User: The target is an autophagy-related protein from Morchella.

Target sequence: MFKDDFNFAIRQEKYMAIMKKYPKCVPIVCESGSRGLHHMCRREFSVERTQTLAGVMWRIRRDAKVSETEALFVMVDGVVQPSSIEMGIIYDWAKDEDGWLYITYVKENTFGEEVKEVKEA

Starting binder: QDDLFPDENDPEVRRRLDELHILHSRQMIALYRRSKASGSMSPKALRQFARSIRIHKKKVIKILSQ

Co-folded model of the target and the binder:
């Protein structure tokens, strides 16, 4: 996990660096929340504010090898987000204190086993 | 930049995204029902998920009405 690998100061430095390079974009960290999903080679991205979550999910499917027929969901703060939403909107209400938006992608299995692994908080 | 996201202004990409929006709506509704029945998602998370489904439904209705 990005927060496990880098302390707050380093995450904030990385945020400042990416914002300097792409000042009109929003920085996201994209991580797997499911066992058995392929990890993406890269988890840090800068995306246009008007980029829909669907476009991000298209990239996740390609990189994590999720077929078009398999269910894929993206969660922010434990809440599934609609694929039609623009990333800038999610960023504005859910960005972390370190400047990054954290999104978690999960694959639906044919059984509800992954849902059972998520405890009610 | 090294990584590419799909160009949503490309008509073929937009057509594919419209299909995925419809599929995603059905998949979210199925997950919502299963999570509610099993109790695997908190009442707060279920309310927020239901809001996500309703927001997304507006997009799907627009696609289907074209």
């Amino acid at each position: 996990m990005f927060k496990d690998d880098f302390n707050f100061a380093i995450r904030q430095e990385k945020y400042m660096a990416i914002m300097k390079k792409y000042p009109k974009c929003v920085p996201i960290v994209c991580e797997s929340g499911s066992r058995g999903l392929h990890h993406m080679c890269r988890r840090e991205f800068s995306v246009e504010r008007t980029q829909t979550l669907a476009g991000v999910m298209w990239r996740i499917r390609r990189d994590a090898k999720v077929s078009e027929t398999e269910a894929l969901f993206v969660m922010v703060d434990g809440v599934v987000q609609p694929s039609s939403i623009e990333m800038g909107i999610i960023y504005d209400w859910a960005k972390d204190e370190d400047g990054w938006l954290y999104i978690t992608y999960v694959k639906e299995n044919t059984f509800g086993e992954e849902v059972k692994e998520v405890k009610e908080a | 930049q090294d990584d590419l996201f799909p160009d949503e202004n490309d008509p073929e990409v937009r057509r594919r995204l419209d299909e995925l929006h419809i599929l995603h709506s059905r998949q979210m509704i199925a997950l919502y029902r299963r999570s509610k029945a099993s109790g695997s998602m908190s009442p707060k998370a279920l309310r927020q998920f239901a809001r996500s489904i309703r927001i997304h439904k507006k997009k799907v209705i627009k696609i289907l009405s074209q």

All structures and binding outcomes here are predictions from modelled complexes, not measurements.

The binder's R51, in helix 2, has no steady target contact. What would you expect from R51G?

Model: Expect roughly unchanged binding. Glycine makes no contact either, so this side chain seems dispensable. The starting design remains the parent.

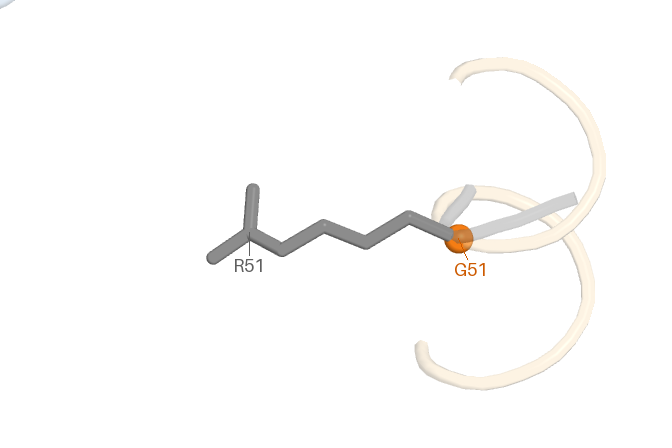
R51G, with no target residue near enough to draw; close-ups show old side chains gray, new ones orange and target residues blue. These views use one predicted model apiece and draw its polar contacts as dashes; a bond that most other predictions lack is treated as absent in the text.

User: Binder P6 rests on target G55 and W58, and binder R34 forms a salt bridge with target E108. True or false: P6I/R34Y is predicted to bind less tightly than the parent.

Model: True, by prediction. Isoleucine keeps proline's contacts, but tyrosine only grazes target F111. The lost charge pair is a plausible cause, though the two replacements aren't separated.

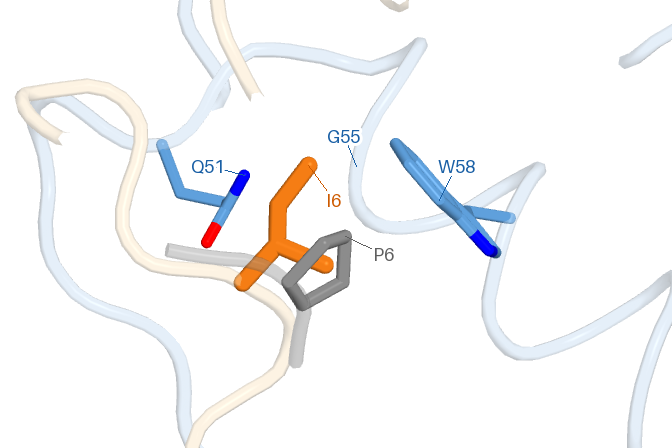
P6I beside target Q51, G55 and W58.

User: In binder helix 1, E19 has no steady contact and L23 brushes target E68. Would E19K/L23R be expected to bind less well?

Model: No, better binding is predicted, and it becomes the parent. R23 lies against target E68 and T69 and hydrogen-bonds to the E68 backbone, while binder Q27 gains a bond to the T69 backbone. K19 contacts nothing, but both replacements add positive charge, which may suit this acidic loop.

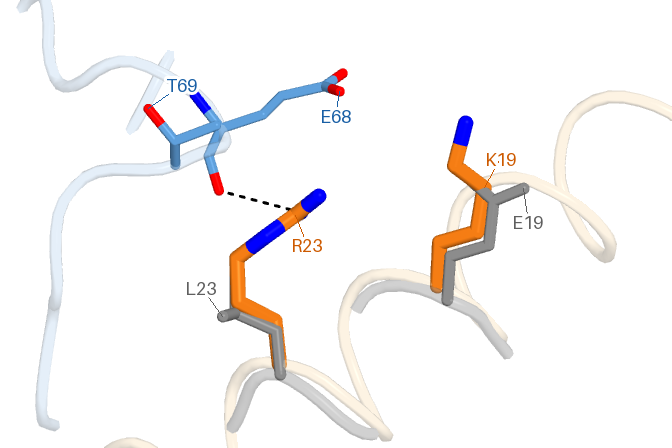
L23R and E19K, with target E68 and T69.

User: Binder E8 hydrogen-bonds to target Q51 and T52, and R23 holds the E68 backbone. Claim: E8A/R23Y and the parent are predicted to bind about equally.

Model: False; predicted binding is far worse. Alanine loses all of E8's contacts. Tyrosine bonds to the target's T69 backbone, but Q27 no longer does. Either disruption could be responsible.

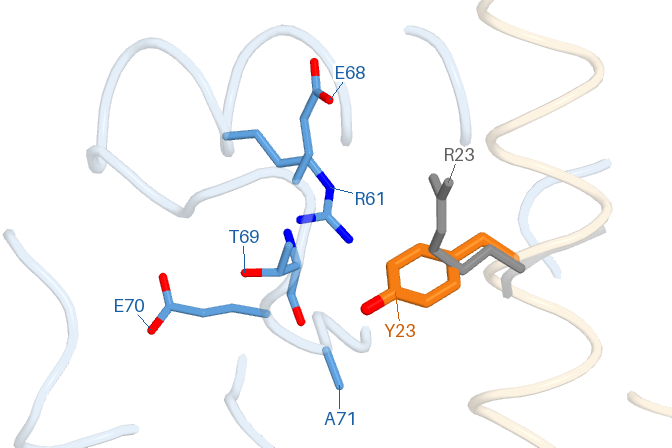
R23Y near target R61, E68 and T69.

User: Is E8M/K59A predicted to be a poorer binder? It replaces that same glutamate and a helix 2 lysine lying against target S84.

Model: Yes, far poorer in the model. Methionine touches target Q51 without glutamate's hydrogen bonds, and alanine hardly reaches S84. Binder H24 also loses several contacts, so the damage may extend beyond the replaced residues.

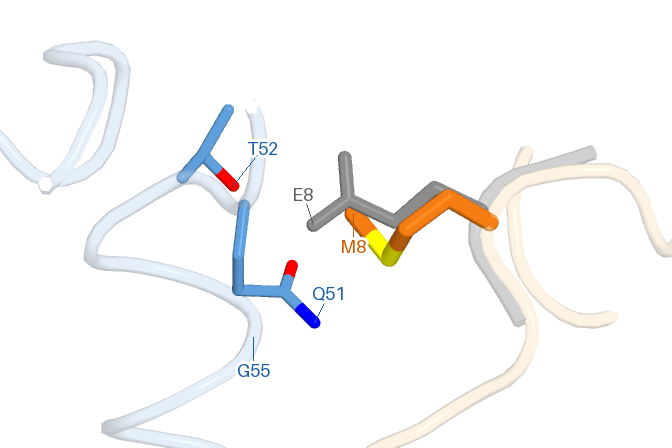
E8M with target Q51, T52 and G55.

User: Binder F5 nestles among target F45, V47, Q51, V56 and R59, and R23 sits on E68 and T69. What would you expect from F5L/R23Y?

Model: Much weaker binding is predicted. Leucine misses F45, tyrosine only skims E68, and Q27 again loses its backbone bond. The pocket may prefer a ring, but R23Y, shared with another large drop, could explain the result alone.

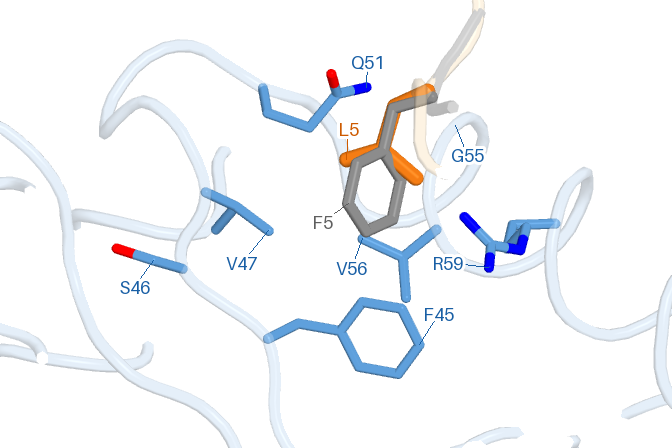
F5L among target F45, V47, Q51, V56 and R59.

User: Binder L31, in helix 1, leans on target F73. True or false: L31V is predicted to bind less tightly.

Model: True, and the predicted loss is large. Valine touches target F73, E108 and F111, but further back along the helix, binder R16 loses its salt bridge to E68, R23 leaves T69 and H24 leaves P82. The shorter, branched side chain probably changes how the helix sits.

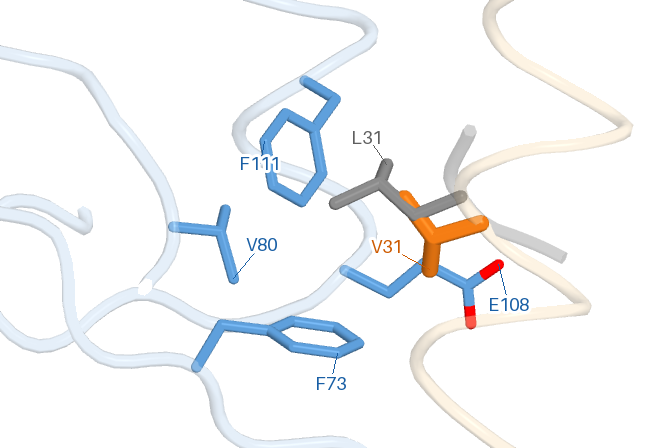
L31V with target F73, V80, E108 and F111.

User: In the same helix, L17 contacts target A54 and L20 contacts target E68. Would L17I/L20H be expected to bind less well?

Model: No, comparable binding is expected. Isoleucine covers A54 and W58, while histidine just brushes target R61. A small gain and loss may cancel, or both may be tolerated. The parent stays.

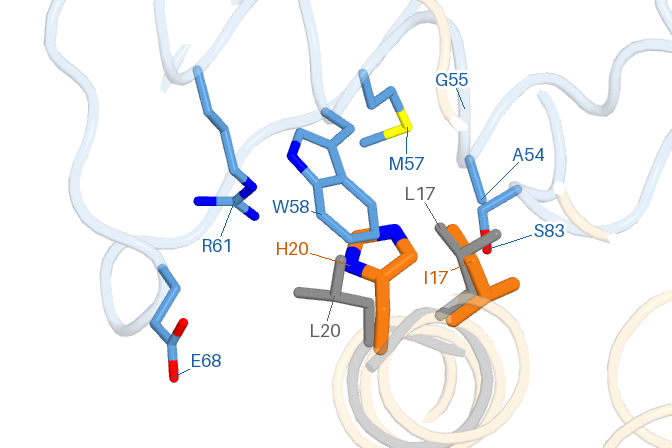
L17I and L20H near target A54, W58, R61 and E68.

User: Binder H56, in helix 2, lies along target P82, S83 and S84 and hydrogen-bonds to S84. Claim: H56Q and the parent are predicted to bind about equally.

Model: False; it is predicted to bind better and becomes the parent. Glutamine keeps P82 and bonds to the side chains and backbones of both serines. Its flexible amide, both donor and acceptor, seems to fit this polar loop better, even though binder H24 loses its bond to S83.

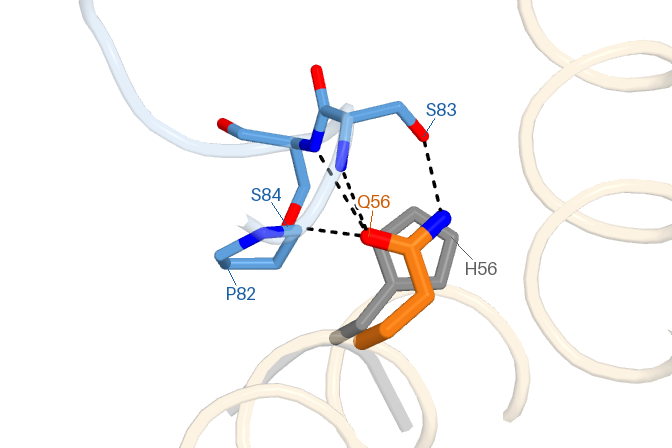
H56Q against target P82, S83 and S84.

User: Binder D3 forms a salt bridge with target R42, and binder S40, in a loop, grazes target V115. Is D3F/S40T a poorer binder as modelled?

Model: No, it is predicted to be equivalent, and is not kept. Neither new residue makes steady contact, so that salt bridge appears expendable.

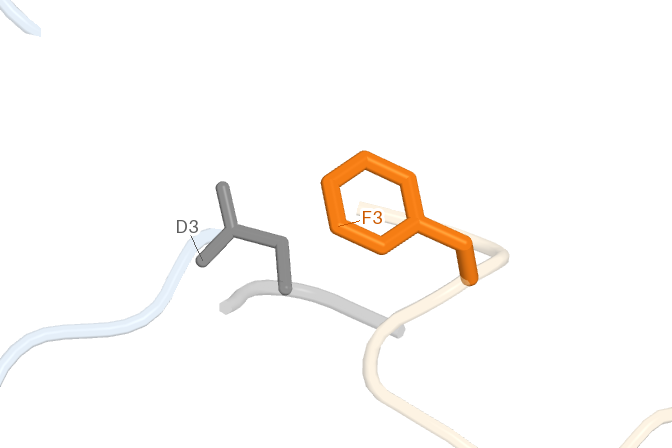
D3F, with the old binder laid onto the new pose and no target residue near enough to draw.

User: What would you expect from D3M/F49W, which replaces that aspartate and a helix 2 phenylalanine resting on target V80?

Model: Weaker binding is expected. Methionine contacts nothing. Tryptophan reaches target V79, V80 and F111 and bonds to the G78 backbone, but binder M41 loses F111 and S52 loses Q81. Since losing D3 was tolerated before, crowding by tryptophan is the likelier cause.

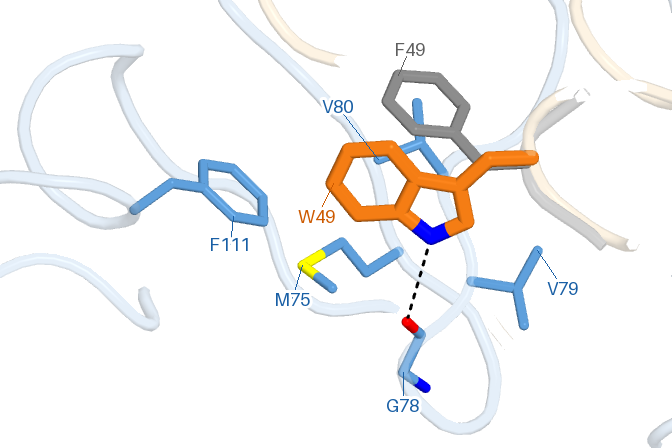
F49W among target G78, V79, V80 and F111.

User: Binder D2 bonds through its backbone to target R59, and P6 sits on G55 and W58. True or false: D2P/P6V is predicted to bind less tightly.

Model: False; modelled binding is roughly equal. P2 barely reaches target Y22, while valine keeps both contacts and adds a backbone bond to Q51. Binder L4 takes over target F45 and V47 from F5, so the tail apparently compensates by rearranging. The parent is unchanged.

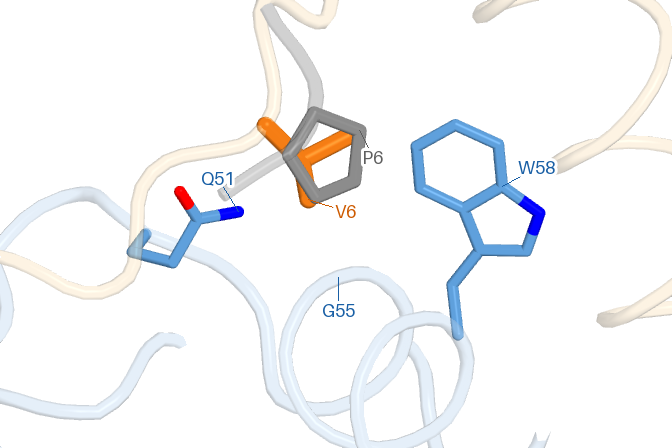
P6V beside target Q51, G55 and W58.

User: Binder E8 bonds to target Q51 and T52, and the binder's loop residue M41 touches target F111. Would E8Y/M41I be expected to bind less well?

Model: Yes, weaker binding is predicted. Isoleucine keeps F111, but tyrosine trades the hydrogen bonds for contact with Q51, G55 and W58, and binder P6 loses the latter two. Alanine, methionine and tyrosine in place of E8 each accompany a loss, suggesting its bonds matter, though none comes alone.

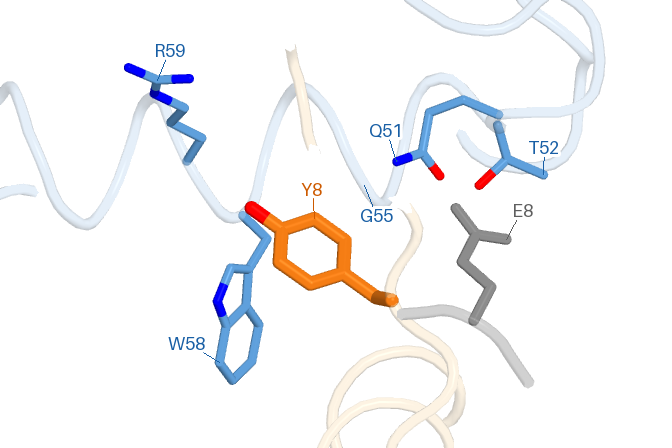
E8Y with target Q51, T52, G55 and W58.

User: Binder Q48, in helix 2, touches target V79. Claim: Q48W and the parent are predicted to bind about equally.

Model: True, as computed, so it is not carried forward. Tryptophan also touches only V79; its extra bulk seems to find nothing more to cover.

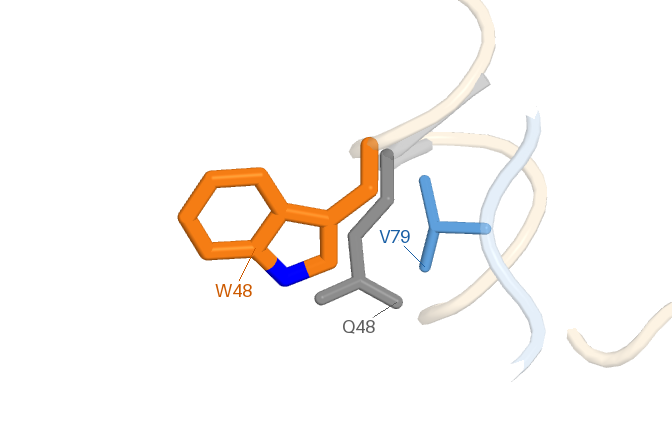
Q48W beside target V79.

User: Binder H24 contacts target M57, F73, P82 and S83 and bonds to the Q81 backbone. Binder Q27 lies on A71 and F73 and bonds to the T69 backbone. Is H24L/Q27E a poorer binder as modelled?

Model: No, it is predicted to be equivalent, and the parent stays. Both backbone bonds vanish, but leucine keeps M57, F73 and S83, and glutamate keeps A71 and F73. Covering this largely hydrophobic surface may matter more than those bonds.

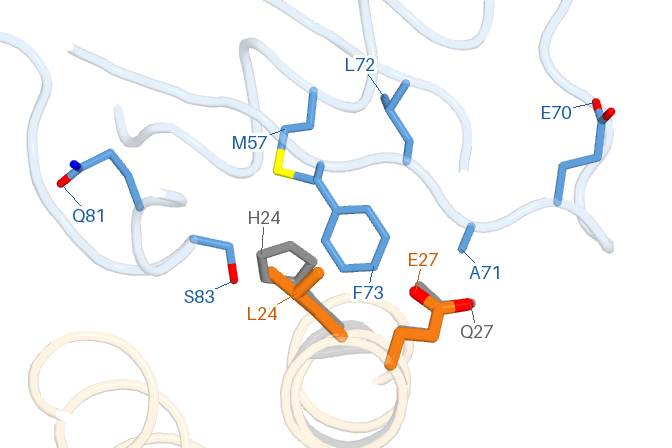
H24L and Q27E near target M57, A71, F73 and S83.

User: Binder F49 rests on target V80, and binder S52 bonds to the V80 backbone and touches Q81 and P82. What would you expect from F49L/S52D?

Model: Far weaker binding is expected. Leucine still touches V80, but aspartate loses the backbone bond, and binder Q56 loses a bond to S84. A carboxylate cannot donate a hydrogen bond as serine does and is costly to bury, though the smaller leucine may contribute too.

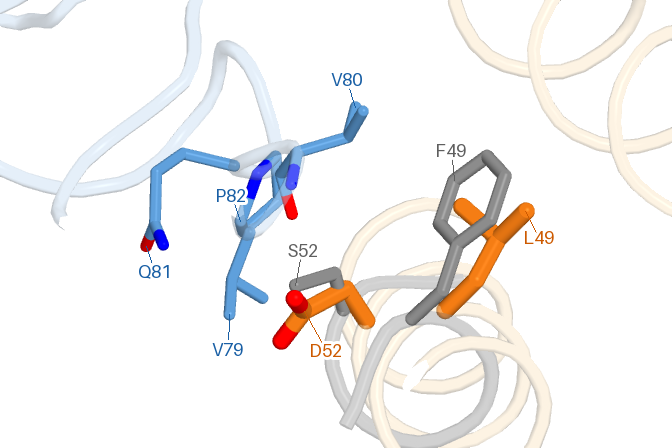
S52D and F49L along target V79, V80, Q81 and P82.

User: Binder L4 bonds through its backbone to target R59, and Q27 contacts T69, A71 and F73. True or false: L4G/Q27H is predicted to bind less tightly.

Model: False; it is predicted to bind more tightly and is kept. Histidine preserves glutamine's contacts, including the backbone bond. Glycine only skims target R59 and R62, but binder Q1 now settles on V47 and E48. A more flexible tail or a better-fitting ring could explain the gain.

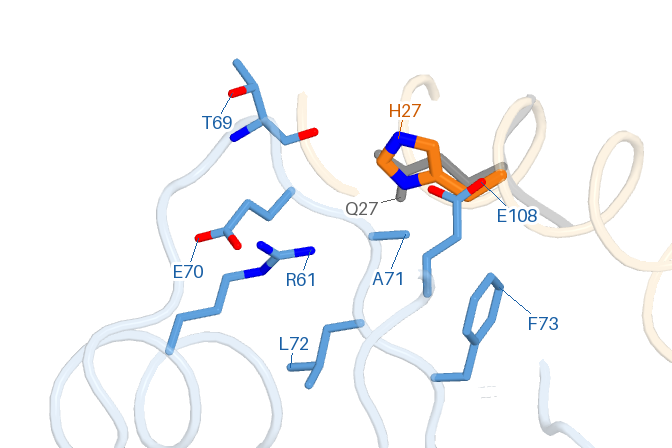
Q27H with target T69, A71 and F73.

User: Which design is best overall?

Model: This last variant, carrying L4G/E19K/L23R/Q27H/H56Q, which is predicted to bind far better than the start.

Final binder: QDDGFPDENDPEVRRRLDKLHIRHSRHMIALYRRSKASGSMSPKALRQFARSIRIQKKKVIKILSQ

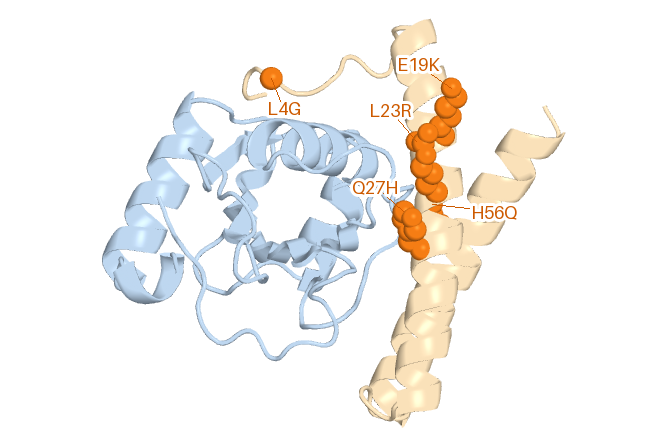
The final complex, with target pale blue, binder pale orange and side chains that differ from the start as orange spheres.

User: What does this target want from a binder?

Model: The predictions favor hydrophobic cover supported by well-placed hydrogen bonds. In the binder's tail, that means F5 in the pocket by target F45 and V47, a compact residue at 6 against W58, and glutamate at 8 for Q51 and T52.

Along helix 1, they favor an aliphatic residue at 17 on target A54 and W58, arginine at 23 by the acidic loop, histidine at 27 and leucine at 31 on F73, and probably arginine at 34 for E108. Along helix 2, they favor phenylalanine at 49, a small hydrogen-bond donor at 52 and glutamine at 56, following target V80 to S84.

Binder positions 3, 48 and 51 look tolerant. Avoid valine at 31 and, on evidence from paired replacements, tyrosine at 23, tryptophan at 49, aspartate at 52 and the loss of E8. Extra contacts at one position seem of little use when they dislodge others.